User: The target is a DUF2314 domain-containing protein from an unclassified Sphingomonas.

Target sequence: MEAVNWSLDDGEELAALYPKTFLIAPRETRVRLEPGEYAKAIFRFPSAQHENGEAVERMWLIVHSNDNGRYIGRLANEPASKPDDLRLAHGAWIEFEARHIINWENASEESRAAVENPDADFWTGV

Starting nanobody, numbered sequentially: QVQLQESGGGLVQAGGSLRLSCAVSGITKPLTQEYWYRQAPGKQRELVAIIQEGRPPRYADSAKGRFTISRDNTKNTVYLQMDNLKPEDTAVYYCNAEDALGEYWGQGTQVTVSS

Folding the sequences together gives this model.
């Protein structure tokens, strides 16, 4: 995968720094997400819309594969701020790890179908 | 600080409808998405619906086809239209919103569906 100009915040580090206010699921849960399940991560990306040139947004990913807590998923959100790198968009393939996951949700019929069909309306429709 | 206030809950017979509202105030940064969750007694809180500007709403399987999330941007209010209600929809319903600074929760509104 080509180098990207965005990053994911380390949610395990944030939970350690703010143990009373930044709570995440146990690592045991975060390493075991299955295709179709949702993972939330904190995205940090360049954006000219912000004075400091950087946006920070919490966005959802649909898990497509899990190799012992090393994930490949697709971005299930459209960024609210316009990224300088337009590759960061709804449906983008994102590599992430268990340490980046700050929340999760169960799979749905829609998300399972979205995993099985890369051309599903979920990815190609508005 | 962002504040969320739910309303519109109540008692309704099975097959009936309710419309929940979530008034959002104190917005200083763009909200990225808004949610409805619910929690029945003795159960874990579960996601019901998600809305993000510019994308179709998404629903949990239990809500799909019966519930509709929407947003009125002029009133900064998120709605959950709940149709064909069932006793298993009985729960406290919470709205939740996010921005770059954090996430925010309402206090919840009780929905009770009698058979």
């Amino acid at each position: 995968m080509e180098a990207v100009n965005w990053s994911l915040d380390d949610g395990e580090e944030l939970a350690a720094l703010y143990p009373k206010t930044f709570l995440i699921a146990p690592r045991e849960t975060r390493v075991r997400l299955e295709p179709g399940e949702y993972a939330k991560a904190i995205f940090r990306f360049p954006s000219a819309q912000h004075e400091n040139g950087e946006a920070v947004e919490r966005m959802w990913l649909i898990v497509h594969s899990n190799d012992n807590g090393r994930y490949i998923g697709r971005l299930a959100n459209e960024p609210a701020s316009k990224p300088d790198d337009l590759r960061l968009a709804h449906g983008a393939w994102i590599e992430f790890e268990a340490r980046h996951i700050i929340n999760w949700e169960n799979a749905s019929e829609e998300s399972r179908a979205a995993v099985e069909n890369p051309d599903a309306d979920f990815w190609t429709g508005v | 600080q962002v504040q969320l206030q739910e309303s519109g809950g109540g008692l309704v017979q099975a097959g009936g409808s309710l419309r929940l509202s979530c008034a959002v105030s104190g917005i200083t940064k763009p909200l990225t998405q808004e949610y409805w969750y619910r929690q029945a007694p003795g159960k874990q809180r579960e996601l019901v619906a998600i809305i993000q500007e510019g994308r179709p709403p998404r629903y949990a399987d239990s809500a799909k086809g019966r519930f509709t999330i929407s947003r009125d941007n002029t009133k900064n209010t998120v709605y959950l239209q709940m149709d064909n209600l069932k006793p298993e929809d009985t729960a406290v319903y919470y709205c939740n919103a996010e921005d770059a600074l954090g996430e925010y929760w309402g206090q919840g509104t009780q929905v009770t569906v009698s058979s």

Every structure and binding effect discussed here is computed, not measured.

What does Arg55Asn do in the binder's CDR2?

Expert: Arg55 rests against the target's Glu78 and His90, hydrogen bonding to His90 and the Phe122 backbone. Computed binding is essentially unchanged by the replacement, so the starting sequence remains the working design. Asn55 lies against Glu78 and bonds to its backbone, which may offset the lost contacts.

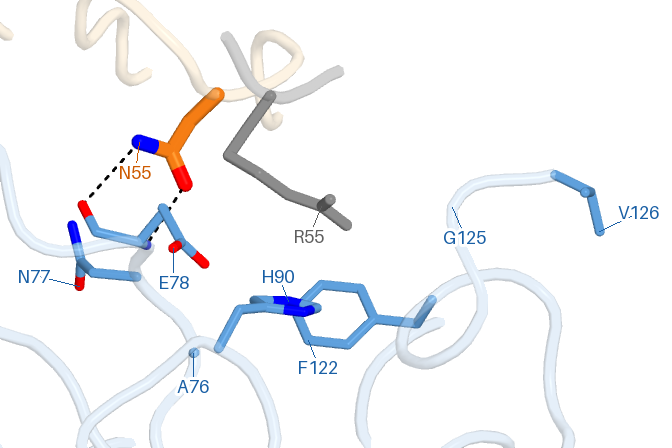
Arg55Asn, with the old side chain gray, the new one orange, and target residues including Glu78, His90 and Phe122 blue. Each close-up shows one of several predicted models, with close polar atoms joined by dashes; the text counts only contacts that most of the models share.

User: And Pro56Val, next door?

Expert: Pro56 sits against the target's Val126. The predicted effect is negative, and proline stays. The variant has no reliably modelled pose, so its contacts cannot explain the drop.

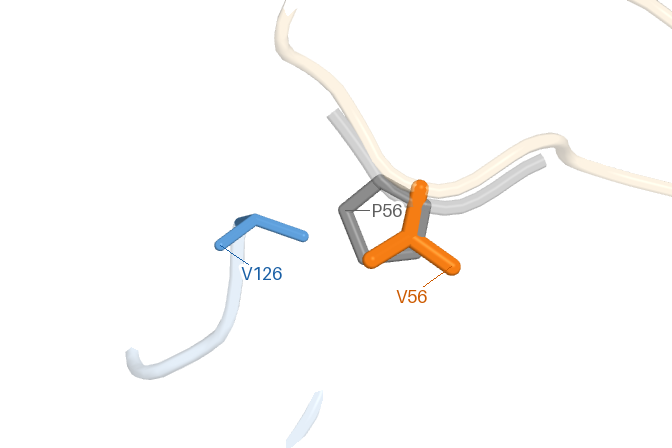
Pro56Val beside the target's Val126.

User: What about Arg58Ser?

Expert: The binder's Arg58, also in CDR2, leans on the target's Phe122. With serine, computed binding goes down sharply. No dependable pose emerges, but serine may be too short to cover that aromatic ring.

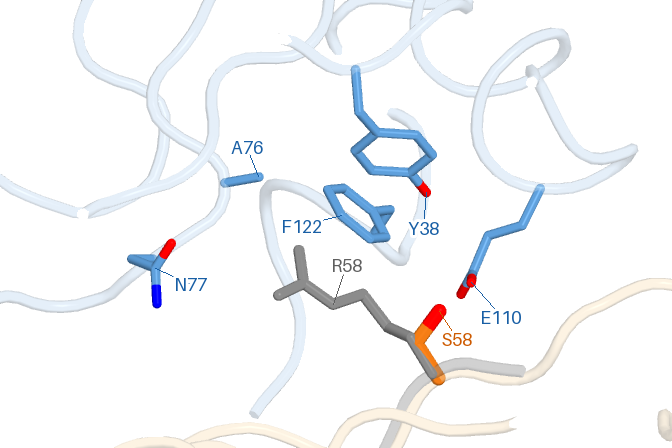
Arg58Ser laid onto the earlier design's pose, near target residues Tyr38, Glu110 and Phe122.

User: How does Gln33Asn fare in CDR1?

Expert: Gln33 hydrogen bonds to Asn77 and the Arg58 backbone on the target. The predicted effect is strongly positive, and this variant becomes the working design. Asn33 keeps only the Asn77 bond, while the binder's Thr32 gains one to the target's Glu57. The shorter amide may let the loop settle into a better fit.

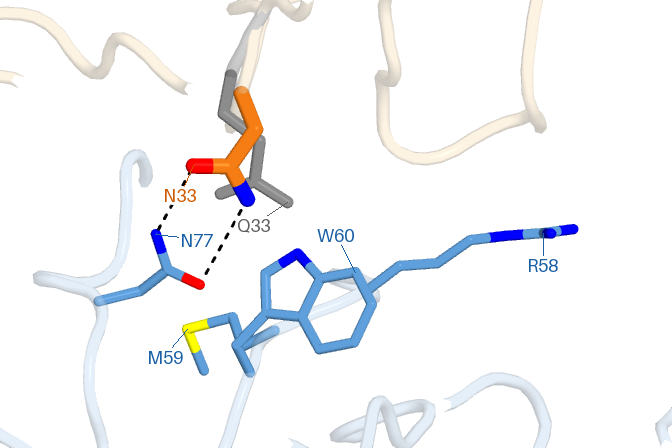
Gln33Asn among target residues Arg58, Met59, Trp60 and Asn77.

User: With Asn33 in place, what does Pro56Gly do?

Expert: Pro56 now only grazes the target's Val126. Computed binding goes down steeply, and the variant cannot be placed with confidence. Glycine may loosen the loop while offering no side chain contact in return.

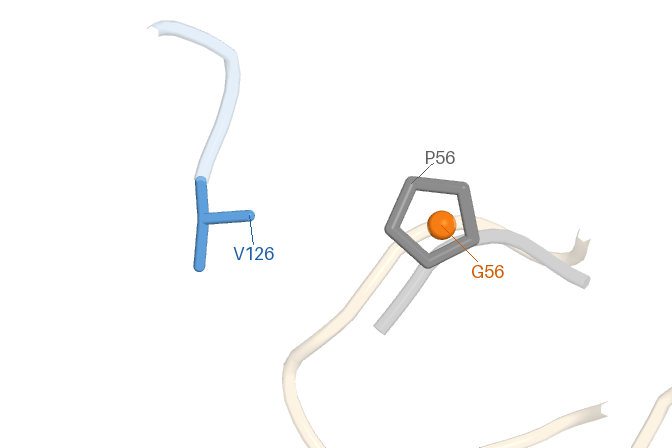
Pro56Gly next to the target's Val126.

User: What happens with Glu103Trp in CDR3?

Expert: Glu103 makes marginal contact with the target's Arg58. The replacement has a large negative predicted effect. Without a trustworthy pose the cause is uncertain, though losing a negative charge near that arginine or adding a bulky ring could matter.

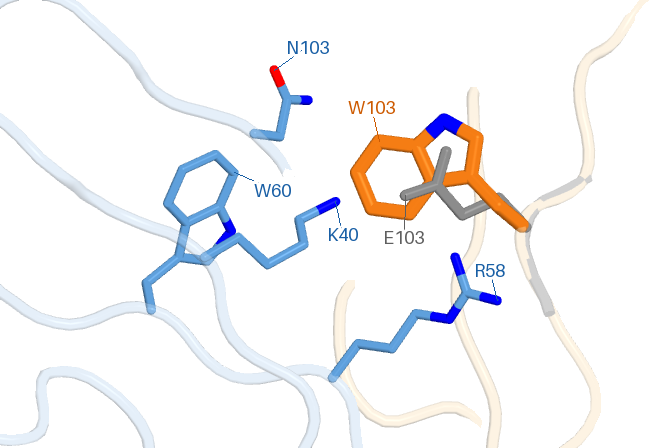
Glu103Trp overlaid on the earlier design's pose, with target residues Lys40, Arg58 and Trp60.

User: And Pro56Arg?

Expert: The proline still just brushes the target's Val126. Computed binding goes up, and Arg56 joins Asn33 in the working design. It forms salt bridges with the target's Glu110 and Asp121, and its backbone hydrogen bonds to that of Val126. The binder's Arg55 also settles against Val126. A long, positive side chain probably helps by reaching carboxylates that proline cannot.

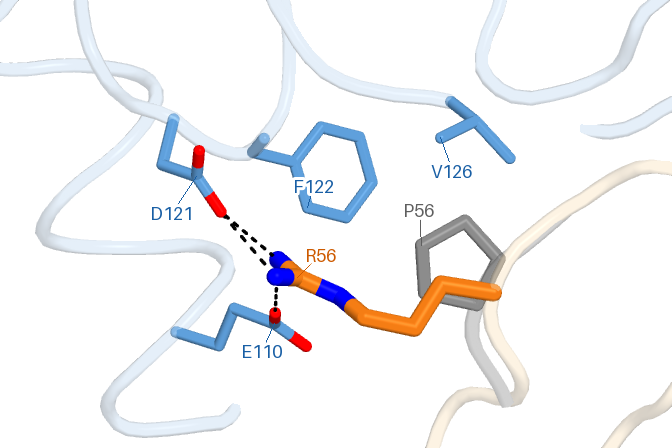
Pro56Arg with target residues Glu110, Asp121, Phe122 and Val126.

User: What does Ala100Asn change?

Expert: Ala100, in CDR3, nestles against the target's Val56. Here the predicted effect is negative, so alanine is kept. Asn100 meets the same valine, but a polar amide is probably a poorer partner for it than a methyl group.

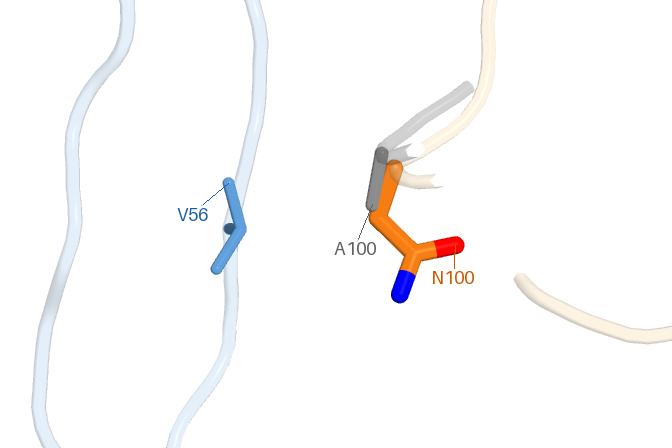
Ala100Asn beside the target's Val56.

User: How about Leu101Tyr?

Expert: Leu101, in CDR3, scarcely reaches the target's Arg58. Computed binding holds about level, and the working design keeps leucine. Tyr101 is just as peripheral, though contacts shift elsewhere. The binder's Thr32 meets the target's Met59, and Asn33 bonds to the target's Arg58 backbone. The binder's Gln52 stops resting on Asn77 and trades its bond to the Glu78 backbone for one to the Ala76 backbone. These gains and losses may cancel.

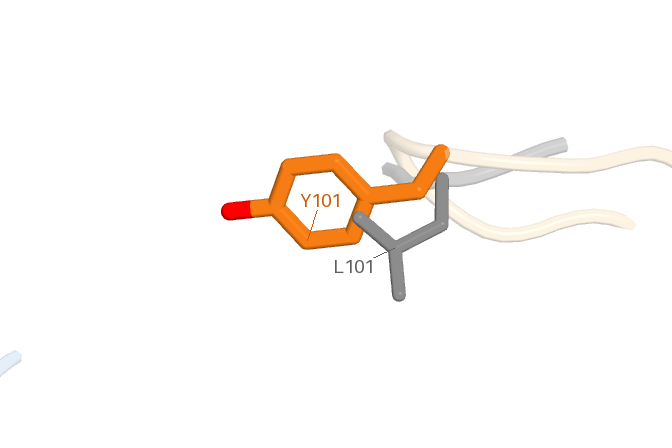
Leu101Tyr, with no target residue close enough to draw.

User: What comes of Gly54Thr?

Expert: Gly54, in CDR2, lightly touches the target's Val126. With threonine, computed binding goes down. Thr54 only skims Glu78 and Val126, so the contacts explain little. Perhaps the loop needs a backbone shape that glycine adopts more easily.

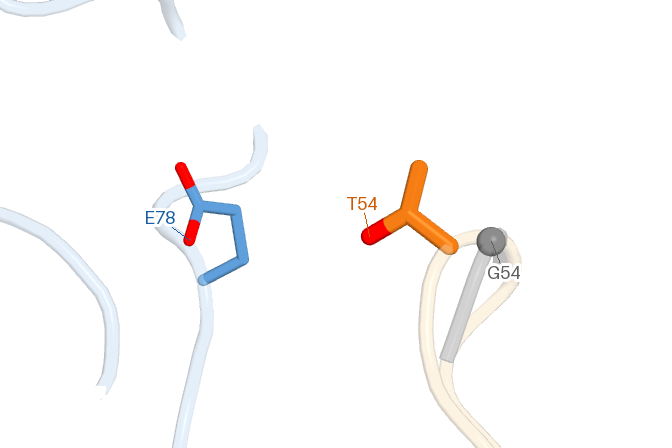
Gly54Thr near the target's Glu78.

User: And Arg56Trp?

Expert: Arg56 pairs with the target's Glu110 and Asp121 and shares a backbone hydrogen bond with Val126. The predicted effect is strongly negative. Trp56 loses all of these and merely grazes the target's Gly125, while the binder's Arg55 loses its bond to the Gly125 backbone. This suggests that arginine's benefit comes from charge and reach, which bulk cannot replace.

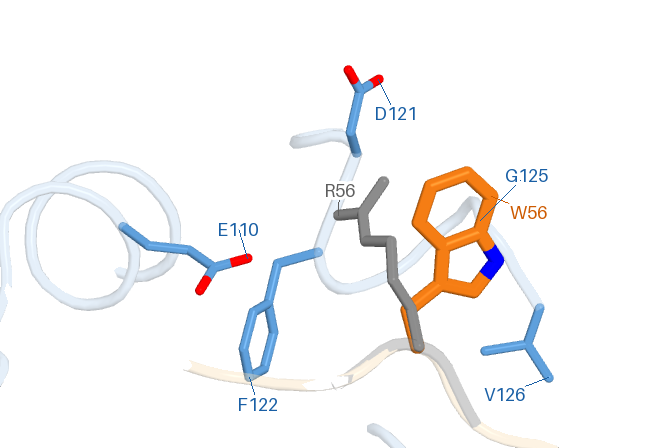
Arg56Trp with target residues Glu110, Asp121, Gly125 and Val126.

User: What does Ile50Arg do?

Expert: Ile50, in CDR2, is in faint contact with the target's Trp60. This replacement has a positive predicted effect and enters the working design alongside Asn33 and Arg56. Arg50 lies against Trp60 and hydrogen bonds to the target's Ala76 backbone, and the binder's Arg58 gains contact with Glu110. The longer side chain seems to span a gap, covering the ring while reaching a backbone carbonyl.

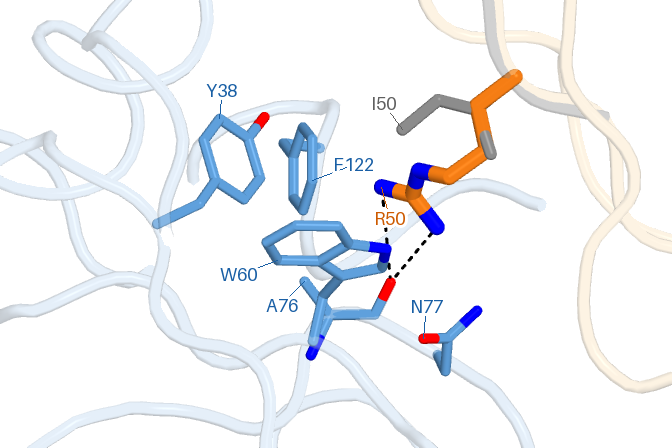
Ile50Arg among target residues Tyr38, Trp60, Ala76 and Asn77.

User: How does Asp99Lys turn out?

Expert: Asp99, in CDR3, sits at the edge of contact with the target's Arg58. Computed binding goes down a long way, and no pose is convincing. Reversing the charge near that arginine may turn attraction into repulsion.

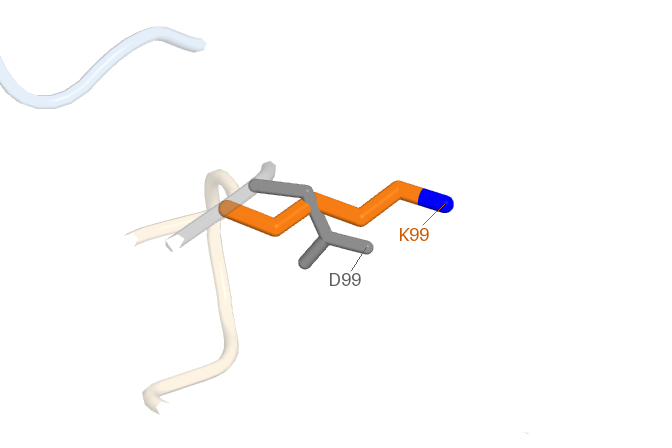
Asp99Lys laid onto the earlier design's pose, with no target residue near enough to show.

User: What about Gln52Arg?

Expert: Gln52, in CDR2, hydrogen bonds to the target's Asn77 and the Glu78 backbone, and also rests on Glu78. The predicted effect is negative and large. The variant's pose is uncertain, but arginine is plausibly too long to reproduce the amide's bonds, even with an acidic residue nearby.

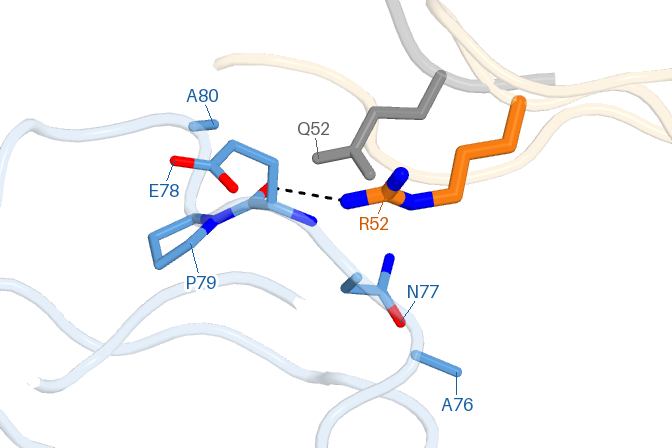
Gln52Arg beside the target segment from Ala76 to Ala80.

User: And Glu98Trp?

Expert: Glu98, in CDR3, forms a salt bridge with the target's Lys40 and lies against its Arg58. Tryptophan sends computed binding far down, leaving no reliable pose. It cannot form the salt bridge, and its ring may also crowd this basic patch.

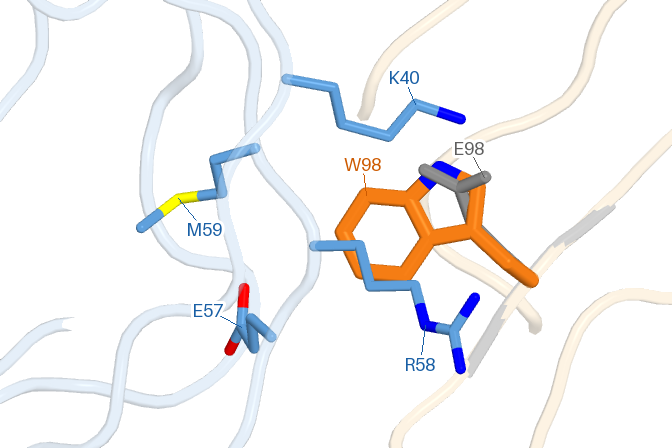
Glu98Trp overlaid on the earlier design's pose, with target residues Lys40, Glu57 and Arg58.

User: What happens with Arg55Phe?

Expert: Arg55 now contacts the target's Glu78, His90 and Val126, with hydrogen bonds to His90 and the Gly125 backbone. For this variant the predicted effect is negative. Phe55 still touches Glu78, His90 and Val126, and the binder's Arg56 gains a bond to the Val126 backbone. The ring cannot make Arg55's hydrogen bonds, however, which probably accounts for the loss.

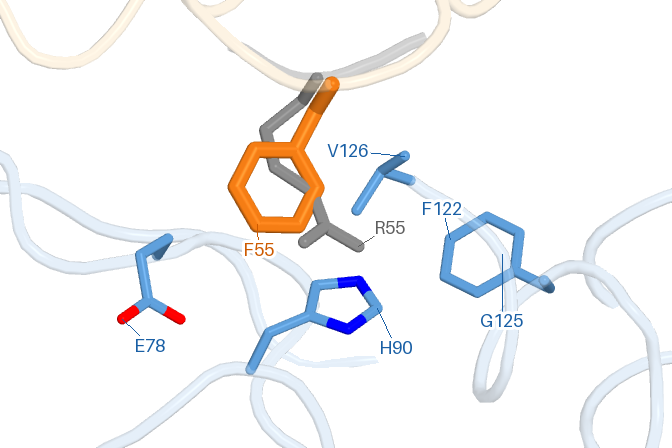
Arg55Phe with target residues Glu78, His90, Gly125 and Val126.

User: And Arg55Lys?

Expert: The same arginine is replaced, with its bonds to the target's His90 and Gly125. Computed binding goes down, so Arg55 stays. Lys55 touches Glu78 and Val126 and forms a salt bridge with Glu78, but lacks both hydrogen bonds. Charge alone seems insufficient. Asparagine, tolerated in the starting design, makes a backbone hydrogen bond of its own there, which fits the idea that such bonds matter here.

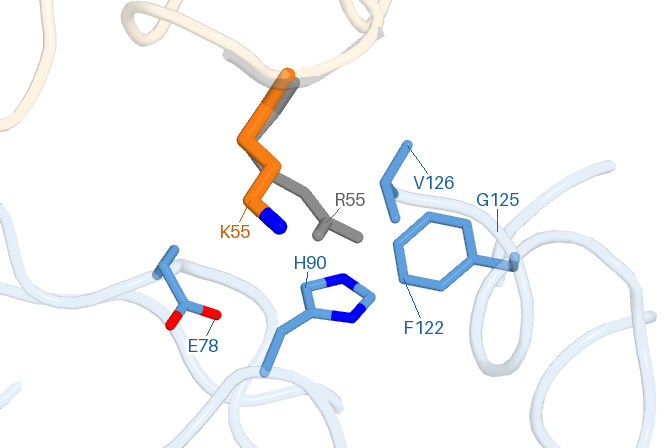
Arg55Lys among target residues Glu78, His90, Gly125 and Val126.

User: Which design comes out best, and what does this target want from a binder?

Expert: The best is Gln33Asn + Ile50Arg + Pro56Arg. Its computed binding is far above that of the starting nanobody, and its interface is modelled with confidence.

Its sequence: QVQLQESGGGLVQAGGSLRLSCAVSGITKPLTNEYWYRQAPGKQRELVARIQEGRRPRYADSAKGRFTISRDNTKNTVYLQMDNLKPEDTAVYYCNAEDALGEYWGQGTQVTVSS

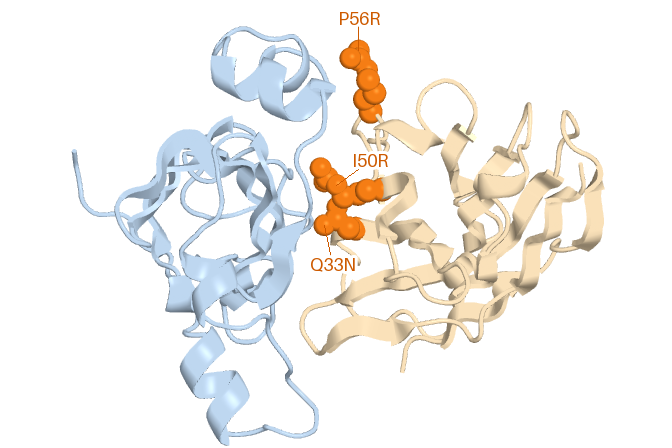
The whole final complex, with the target pale blue, the binder pale orange and the side chains that differ from the start as orange spheres.

The predictions favor well-fitted amides around the target's Asn77 and Glu78: the shorter asparagine at binder position 33 and glutamine at 52. Nearby, the binder's Thr32 bonds to Glu57, while its Tyr35 and Arg50 cover Trp60.

In CDR2 they favor arginine where it can combine surface contact with hydrogen bonds or salt bridges. The binder's Arg50 reaches the Ala76 backbone, and its Arg55 bonds to His90 and Gly125. In the final model, its Arg56 pairs with Asp121, while its Arg58 takes up Glu110 and rests on Phe122.

In CDR3 they favor the opposite charge, keeping Glu98, Asp99 and Glu103 toward the target's basic patch of Lys40 and Arg58, with a small, nonpolar Ala100 against the target's Val56.

They argue against tryptophan at binder positions 56, 98 and 103, valine or glycine at 56, arginine at 52, threonine at 54, phenylalanine or lysine at 55, serine at 58, lysine at 99 and asparagine at 100. Light contact does not make a position free to change: Leu101 tolerates tyrosine, but the replacements at Gly54, Asp99 and Glu103 all lower predicted binding.